Mutations at the interface of a nanobody designed against an alphaproteobacterial avidin

The starting design is a 113-residue nanobody (VHH) that sits against strands and loops of its target, an avidin from Alphaproteobacteria, mainly through its second complementarity-determining region (CDR2) and nearby framework. Nothing here has been assayed: all structures and effects on binding are computed predictions.

Target sequence: MKKFLACALFLGAAFVTPAQAQTVRAGTYNVEGTNLDGSAYKGTAKISLTSETTCAIEWKTGSSTSSGICMLYGDSFAAGYVLGKAVGLVVYKVNDDGSLEGAWTISGKDGSGTENLTPQ

Starting design: QVQLQESGGGLVQPGGSLRLSCAASGTNISISTNGWYRQAPGKERELVASITTGSMKLYAESVEGRFTISRDNVKNTLYLQMNSLKPEDTAMYYCRDSKTKSWGQGTQVTVSS

Computed backbone of the complex, before any changes:
């Protein structure tokens, strides 16, 4: 699925695609999300760089903590995590303001939850 | 043979700006993830910023908001715009091309009053 951005064709800087300014920031984020049953959760997450395209991510939601790895490839940003014996995946849309809009799934369950990260 | 050549380093006062360039030959940097690293004396080399083939950018927390990575695919050149420089930014700065795992020789940045 491709998103098309219409840019104003005028004097300022002549931008064609503002989406080229997508940035994933290391640091601490506020977490707001929804579970598979629709219930809300919140907490914090921390993203730490591990290479040019990889990172570690740790979540603290309620009394739970979980950890994972993340990767940038092309225009995609995704993380994998382990929760007990379950394996999860989350894919984030990277917004211009540095917020991350994610959808996640977890092994053994159908469907997806949501998760939004906002830089602190 | 792949060659990466950094330039644009120098001596600058705190609060100042510098623009680093990394000219590449022997590889097309537009089809690779490219990165800027730095190494201060007695410290390990650390990633400062990277840019993917899709132009998604990643910054170390210590430079976020002050540094901007960019790439000119026509000139085959990677850039690092460094603003609001601090003494702790003093280091040798290196560019890297991840596809070829190639490094430049570095350019010195010194931030001092």
């Amino acid at each position: 699925m491709k998103k098309f951005l219409a840019c104003a064709l005028f004097l300022g800087a002549a931008f064609v695609t503002p989406a080229q300014a997508q940035t994933v920031r290391a640091g601490t984020y506020n977490v707001e999300g929804t579970n598979l049953d629709g219930s809300a959760y919140k907490g914090t997450a921390k993203i730490s760089l591990t290479s040019e395209t990889t990172c570690a991510i740790e979540w603290k939601t309620g009394s739970s903590t979980s950890s994972g790895i993340c990767m940038l490839y092309g225009d995609s940003f995704a993380a994998g995590y382990v929760l007990g014996k379950a394996v999860g995946l989350v894919v984030y849309k990277v917004n211009d303001d540095g917020s991350l809009e994610g959808a996640w799934t977890i092994s053994g369950k159908d469907g997806s939850g949501t998760e939004n990260l906002t830089p602190q | 043979q792949v060659q990466l050549q950094e330039s644009g380093g120098g001596l600058v006062q705190p609060g100042g700006s510098l623009r680093l360039s990394c000219a590449a030959s022997g590889t097309n940097i537009s089809i690779s993830t490219n990165g800027w690293y730095r190494q201060a004396p007695g410290k390990e080399r650390e990633l400062v910023a990277s840019i993917t083939t899709g132009s998604m950018k990643l910054y170390a927390e210590s430079v976020e908001g002050r540094f901007t990575i960019s790439r000119d695919n026509v000139k085959n050149t990677l850039y690092l715009q460094m603003n609001s420089l601090k003494p702790e930014d003093t280091a040798m700065y290196y560019c890297r091309d991840s596809k070829t795992k190639s490094w430049g020789q570095g350019t010195q940045v010194t931030v001092s009053s």

Numbering is sequential along each chain and follows no antibody scheme. Binder Thr33, Tyr37, Leu47, Ser50 and Arg96 gather around target Glu52. In CDR2, Thr52, Met56 and Leu58 cover a patch that includes target Val24, Leu49, Leu72 and Gly74. The backbone of binder Lys57 pairs with that of target Gln22 and Val24, binder Tyr59 rests on target Thr23, and binder Glu64 forms a salt bridge with target Arg25. Each mutant is made from and compared with the current lead, initially this design.

(1) Consider serine 50 to arginine in CDR2, which is predicted to worsen binding. Ser50 lies against target Glu52 and hydrogen-bonds to its backbone. Arginine might seem a natural partner for glutamate, but the mutant cannot be placed reliably on the target. The site probably lacks room for so long a side chain. Ser50 stays.

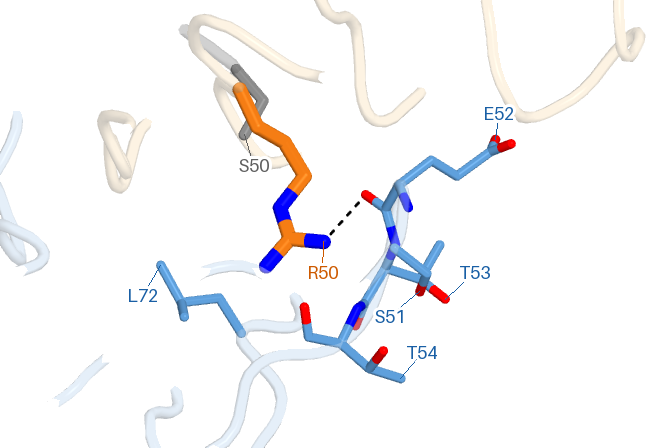
Serine 50 to arginine near target Ser51, Glu52 and Thr53, with the old side chain gray, the new one orange and target residues blue. Only one of the repeated predictions is pictured each time, with dashes for its possible hydrogen bonds; a bond that most other predictions lack is treated as absent in the text.

(2) The glycine 35 to asparagine mutant is expected to associate less readily than the current lead. Gly35, in CDR1, only grazes target Glu52, and with asparagine the complex has no dependable arrangement. An added side chain may crowd the binder residues around the glutamate. The mutation is dropped.

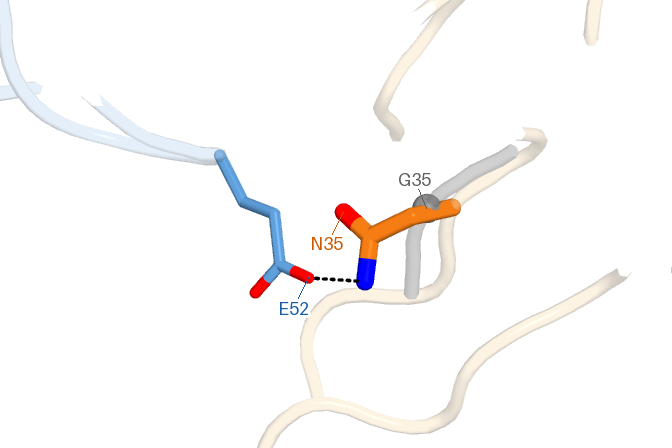
Glycine 35 to asparagine beside target Glu52.

(3) For serine 50 to arginine, methionine 56 to histidine and serine 98 to asparagine together, the computed verdict is detrimental. In the current lead, Met56 lies against target Gln22, Leu72, Asp75, Ser76 and Val94, while Ser98 in CDR3 brushes target Glu52. The mutant's placement is uncertain. Arg50 is unfavorable alone and may suffice to explain the loss, so little can be said of the other mutations. None is kept.

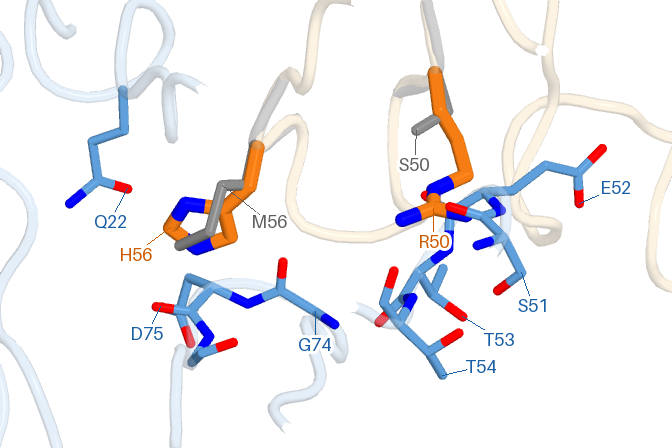
Methionine 56 to histidine and serine 50 to arginine, overlaid on the earlier design's pose near target Gln22, Glu52 and Asp75.

(4) As for tyrosine 59 to serine in CDR2, the mutant is predicted to bind more tightly. Tyr59 leans on target Thr23, whereas Ser59 forms backbone-to-backbone hydrogen bonds with target Val24 and Ala26. Removing the ring plausibly lets the main chains approach and extend the pairing begun by binder Lys57. Although binder Met56 loses touch with target Ser76, this mutant becomes the current lead.

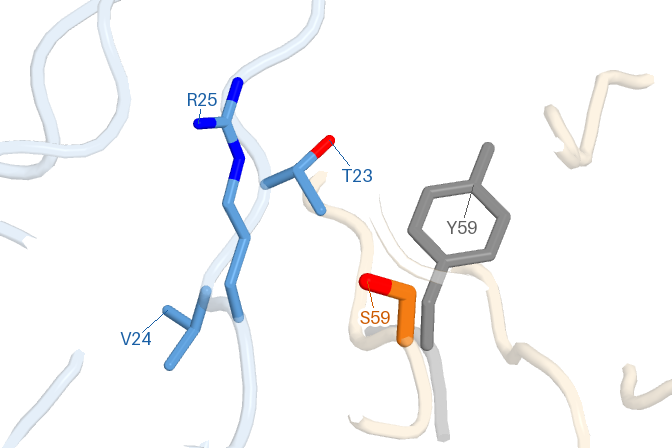
Tyrosine 59 to serine alongside target Thr23, Val24 and Arg25.

(5) With threonine 52 to tyrosine, the modelled complex seems far more loosely bound. Binder Thr52, in CDR2, fits against target Leu72 and Gly74 and hydrogen-bonds to the glycine's backbone. No credible binding geometry emerges for tyrosine. Both residues carry a hydroxyl, but tyrosine holds it beyond a rigid ring, probably too far out for this close approach. Threonine stays.

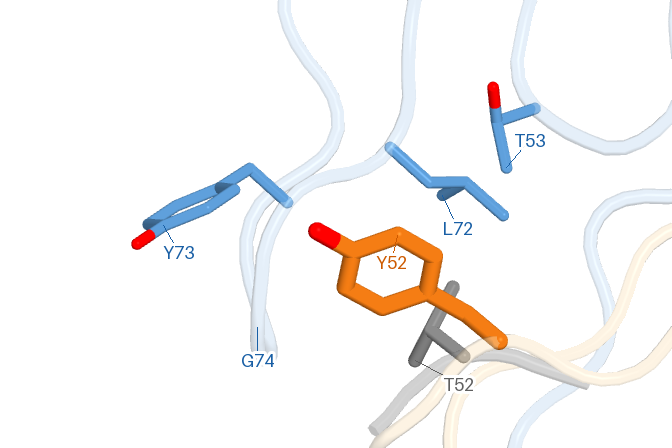
Threonine 52 to tyrosine near target Leu72, Tyr73 and Gly74.

(6) Consider leucine 58 to methionine in CDR2, which is predicted to improve binding. Leu58 contacts target Val24, Leu49 and Leu72; Met58 keeps both leucines and exchanges the valine for target Thr53. A flexible, unbranched side chain may follow this largely hydrophobic surface more closely. Met58 joins Ser59 in the current lead.

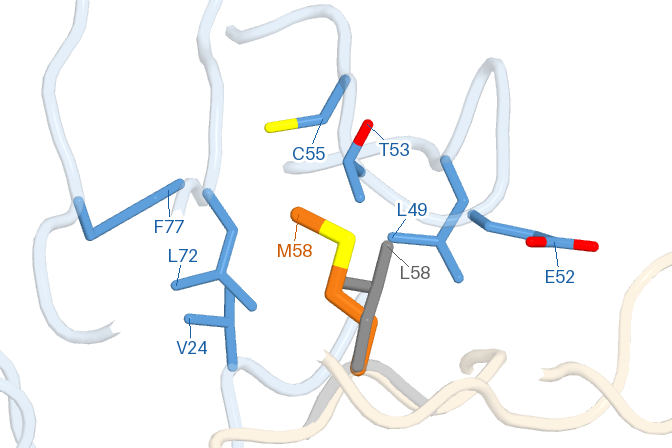
Leucine 58 to methionine among target Val24, Leu49, Thr53 and Leu72.

(7) The methionine 56 to serine mutant is expected to associate about as readily as the current lead. Met56 spreads over target Leu72, Gly74, Asp75 and Val94. Serine still touches Leu72 and makes hydrogen bonds to Asp75 and the Gly74 backbone. These bonds may offset the lost packing at a site that offers both polar and nonpolar partners. Met56 is retained.

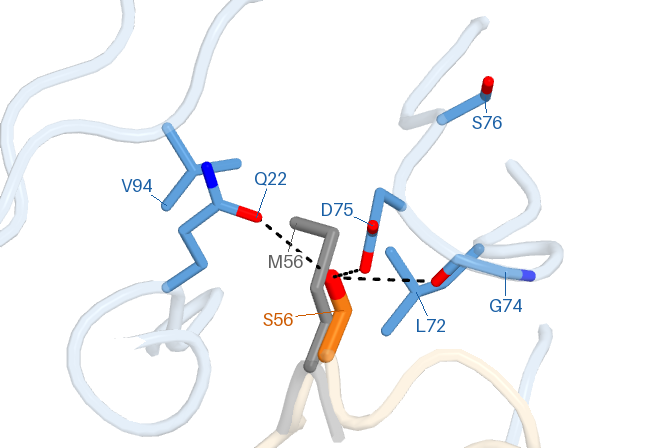
Methionine 56 to serine near target Leu72, Gly74, Asp75 and Val94.

(8) For serine 55 to glycine, methionine 58 to arginine and serine 59 to tyrosine, all in CDR2, the computed verdict is strongly detrimental. Binder Ser55 has no lasting target contact, but Met58 covers target Leu49 and Leu72, and Ser59 pairs with the target backbone. The mutant has no reliable pose. A charge on the hydrophobic patch and the returning tyrosine are both plausible causes, though their shares cannot be separated. All are discarded.

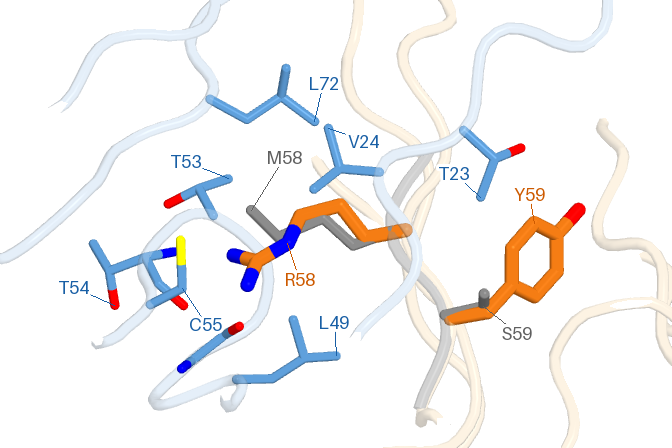
Methionine 58 to arginine and serine 59 to tyrosine, overlaid on the earlier design's pose near target Thr23, Val24, Leu49 and Leu72.

(9) Regarding threonine 33 to histidine in CDR1, the mutant is predicted to bind more tightly. His33 preserves threonine's packing against target Glu52 and Thr53 and adds a hydrogen bond to the glutamate, which its longer reach presumably allows. Binder Glu64 also gains a backbone hydrogen bond with target Arg25. Either bond may contribute, and His33 is carried forward.

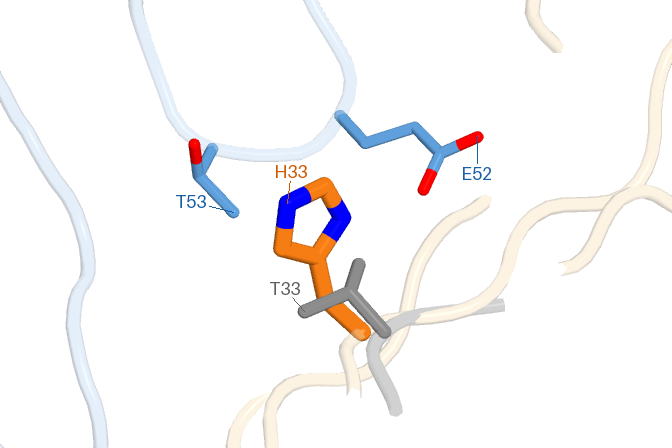
Threonine 33 to histidine beside target Glu52 and Thr53.

(10) With arginine 96 to tyrosine in CDR3, the modelled complex seems much more loosely bound. Tyrosine touches target Glu52 but cannot replace arginine's salt bridge to it. Binder His33 also loses its hold on that glutamate, and a salt bridge between binder Glu61 and target Lys46 disappears. Binder Glu64 gains packing and a salt bridge with target Arg25, apparently too little to compensate. Arg96 stays.

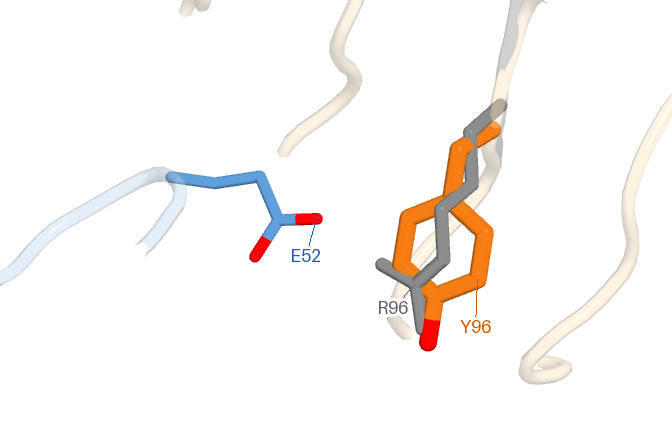
Arginine 96 to tyrosine beside target Glu52.

(11) Consider serine 98 to histidine in CDR3, which is predicted to worsen binding. Where serine scarcely reaches the target, His98 hydrogen-bonds to target Glu52 and lies against it and Thr53. However, binder His33 gives up the glutamate for target Tyr73 and Gly74, and binder Tyr37 trades packing against the glutamate for a bond to its backbone. The two histidines may compete for one site. The mutation is not adopted.

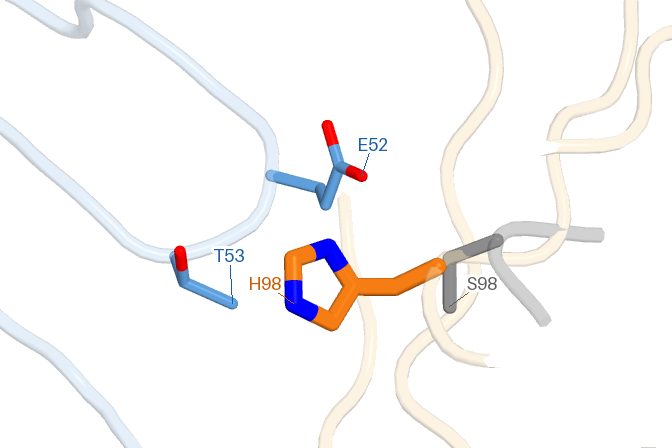
Serine 98 to histidine beside target Glu52 and Thr53.

(12) The methionine 58 to threonine mutant is expected to associate about as readily as the current lead. Met58 here contacts target Leu49, Thr53, Cys55 and Leu72, while threonine reaches only the leucines. Covering those may be sufficient, although the contacts do not explain why threonine matches methionine when leucine, which also covers them, falls short. Met58 remains.

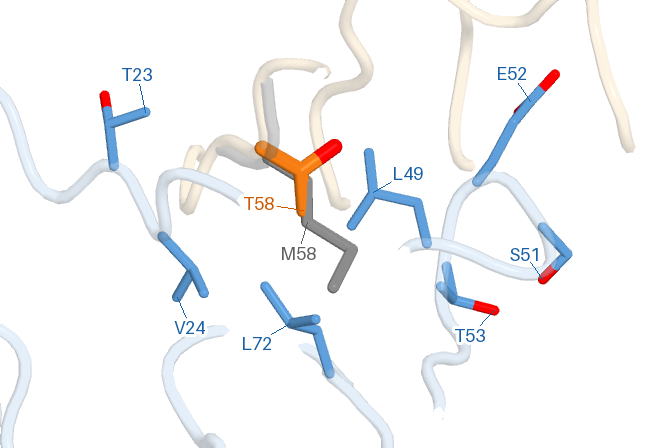
Methionine 58 to threonine among target Leu49, Thr53 and Leu72.

(13) For arginine 96 to phenylalanine, the computed verdict is strongly detrimental. As with tyrosine, the ring merely rests against target Glu52, and the same losses at binder His33 and Glu61 and gains at Glu64 follow. The agreement between the aromatic mutants suggests that the glutamate needs a positive partner here, though ring shape may also matter. Arg96 is again retained.

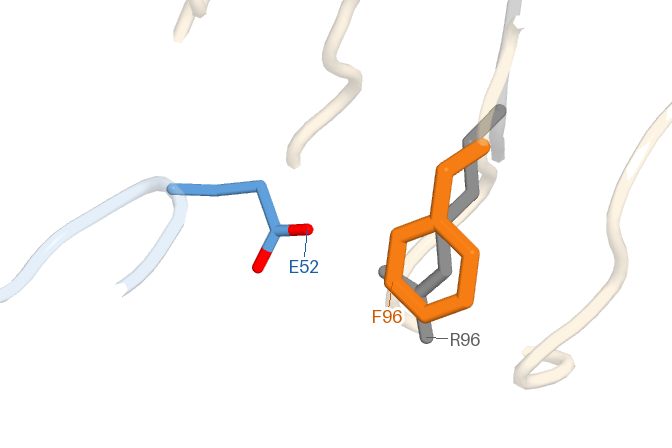
Arginine 96 to phenylalanine beside target Glu52.

(14) As for threonine 52 to histidine, the mutant is predicted to bind more loosely. Histidine lies against target Thr53 and Tyr73, abandoning threonine's contact with target Leu72 and its bond to the Gly74 backbone. Binder His33, Glu61 and Glu64 also lose polar contacts. Taken with the tyrosine mutant at this position, this suggests that a ring fits poorly where a short hydroxyl side chain sits. The current lead is unchanged.

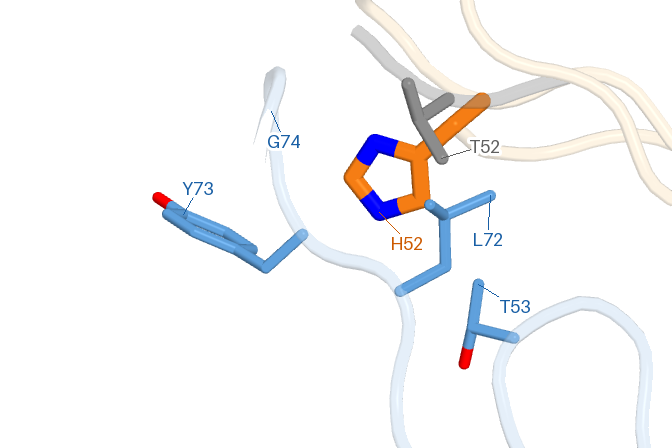
Threonine 52 to histidine near target Thr53, Leu72, Tyr73 and Gly74.

(15) With histidine 33 to threonine, glycine 54 to alanine and serine 98 to histidine, the modelled complex seems more tightly bound. Binder Thr33 keeps the packing against target Glu52 and Thr53, while His98 touches both and takes over the hydrogen bond to the glutamate. In CDR2, Ala54 meets target Gly74 and Asp75, where glycine hardly made contact. Smaller shifts include binder Met58 reaching the glutamate and binder Glu61 losing its salt bridge. Threonine may relieve the competition proposed for mutant 11, and the alanine methyl may add useful packing, but no single mutation can be credited. All three enter the current lead.

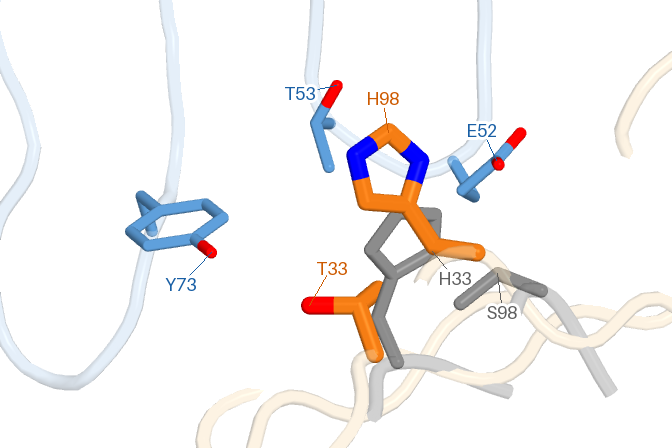
Histidine 33 to threonine and serine 98 to histidine near target Glu52, Thr53 and Tyr73.

(16) Consider methionine 56 to leucine, serine 59 to tyrosine and lysine 101 to glycine, which together are predicted to worsen binding greatly. Leu56 keeps methionine's contacts except target Gln22. Tyr59 returns to target Thr23 at the cost of the backbone bonds to target Val24 and Ala26, and binder Met58 loses target Glu52. Position 101 in CDR3 has no persistent target contact with either residue. The lost pairing is a likely contributor, given mutant 4, but the other mutations may share in the effect. None is kept.

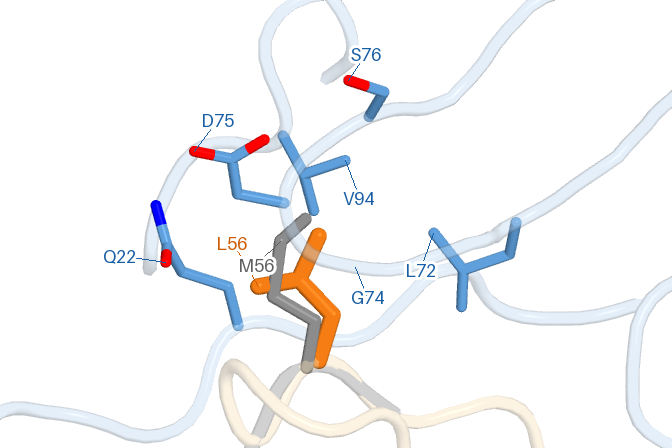
Methionine 56 to leucine near target Gln22, Leu72, Asp75 and Val94.

The best design overall is mutant 15, which has a confidently modelled interface and is predicted to bind far better than the start. It carries glycine 54 to alanine, leucine 58 to methionine, tyrosine 59 to serine and serine 98 to histidine.

Final design: QVQLQESGGGLVQPGGSLRLSCAASGTNISISTNGWYRQAPGKERELVASITTASMKMSAESVEGRFTISRDNVKNTLYLQMNSLKPEDTAMYYCRDHKTKSWGQGTQVTVSS

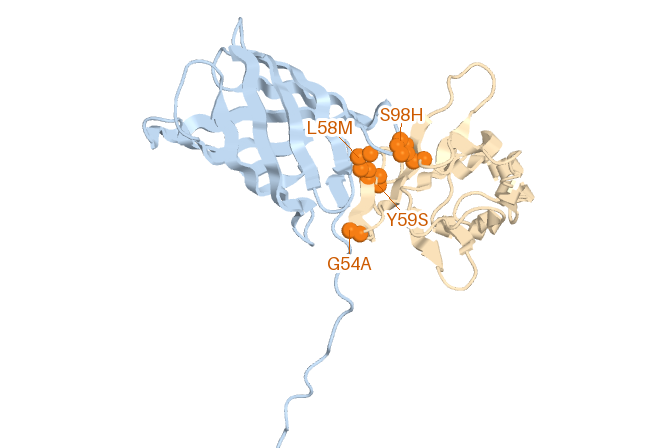
The whole final complex, with the target pale blue, the binder pale orange and side chains that differ from the start as orange spheres.

The predictions favor a binder that surrounds target Glu52 with a positive charge from Arg96 and hydrogen bonds from Tyr37, Ser50 and a single histidine, at 33 or 98. The best combination has His98 with Thr33 and Ala54. Along CDR2, they favor a short hydroxyl side chain at 52 against target Gly74, methionine or threonine at 58 over target Leu49 and Leu72, and a small residue, serine, at 59, whose backbone joins that of Lys57 in pairing with target Gln22, Val24 and Ala26. Binder position 56 accepts either methionine's packing or serine's hydrogen bonds. The predictions disfavor rings at binder positions 52, 59 and 96, larger residues in place of Gly35 or Ser50, and histidines at both 33 and 98. A charge at 58 is also suspect, though it appears only alongside other mutations.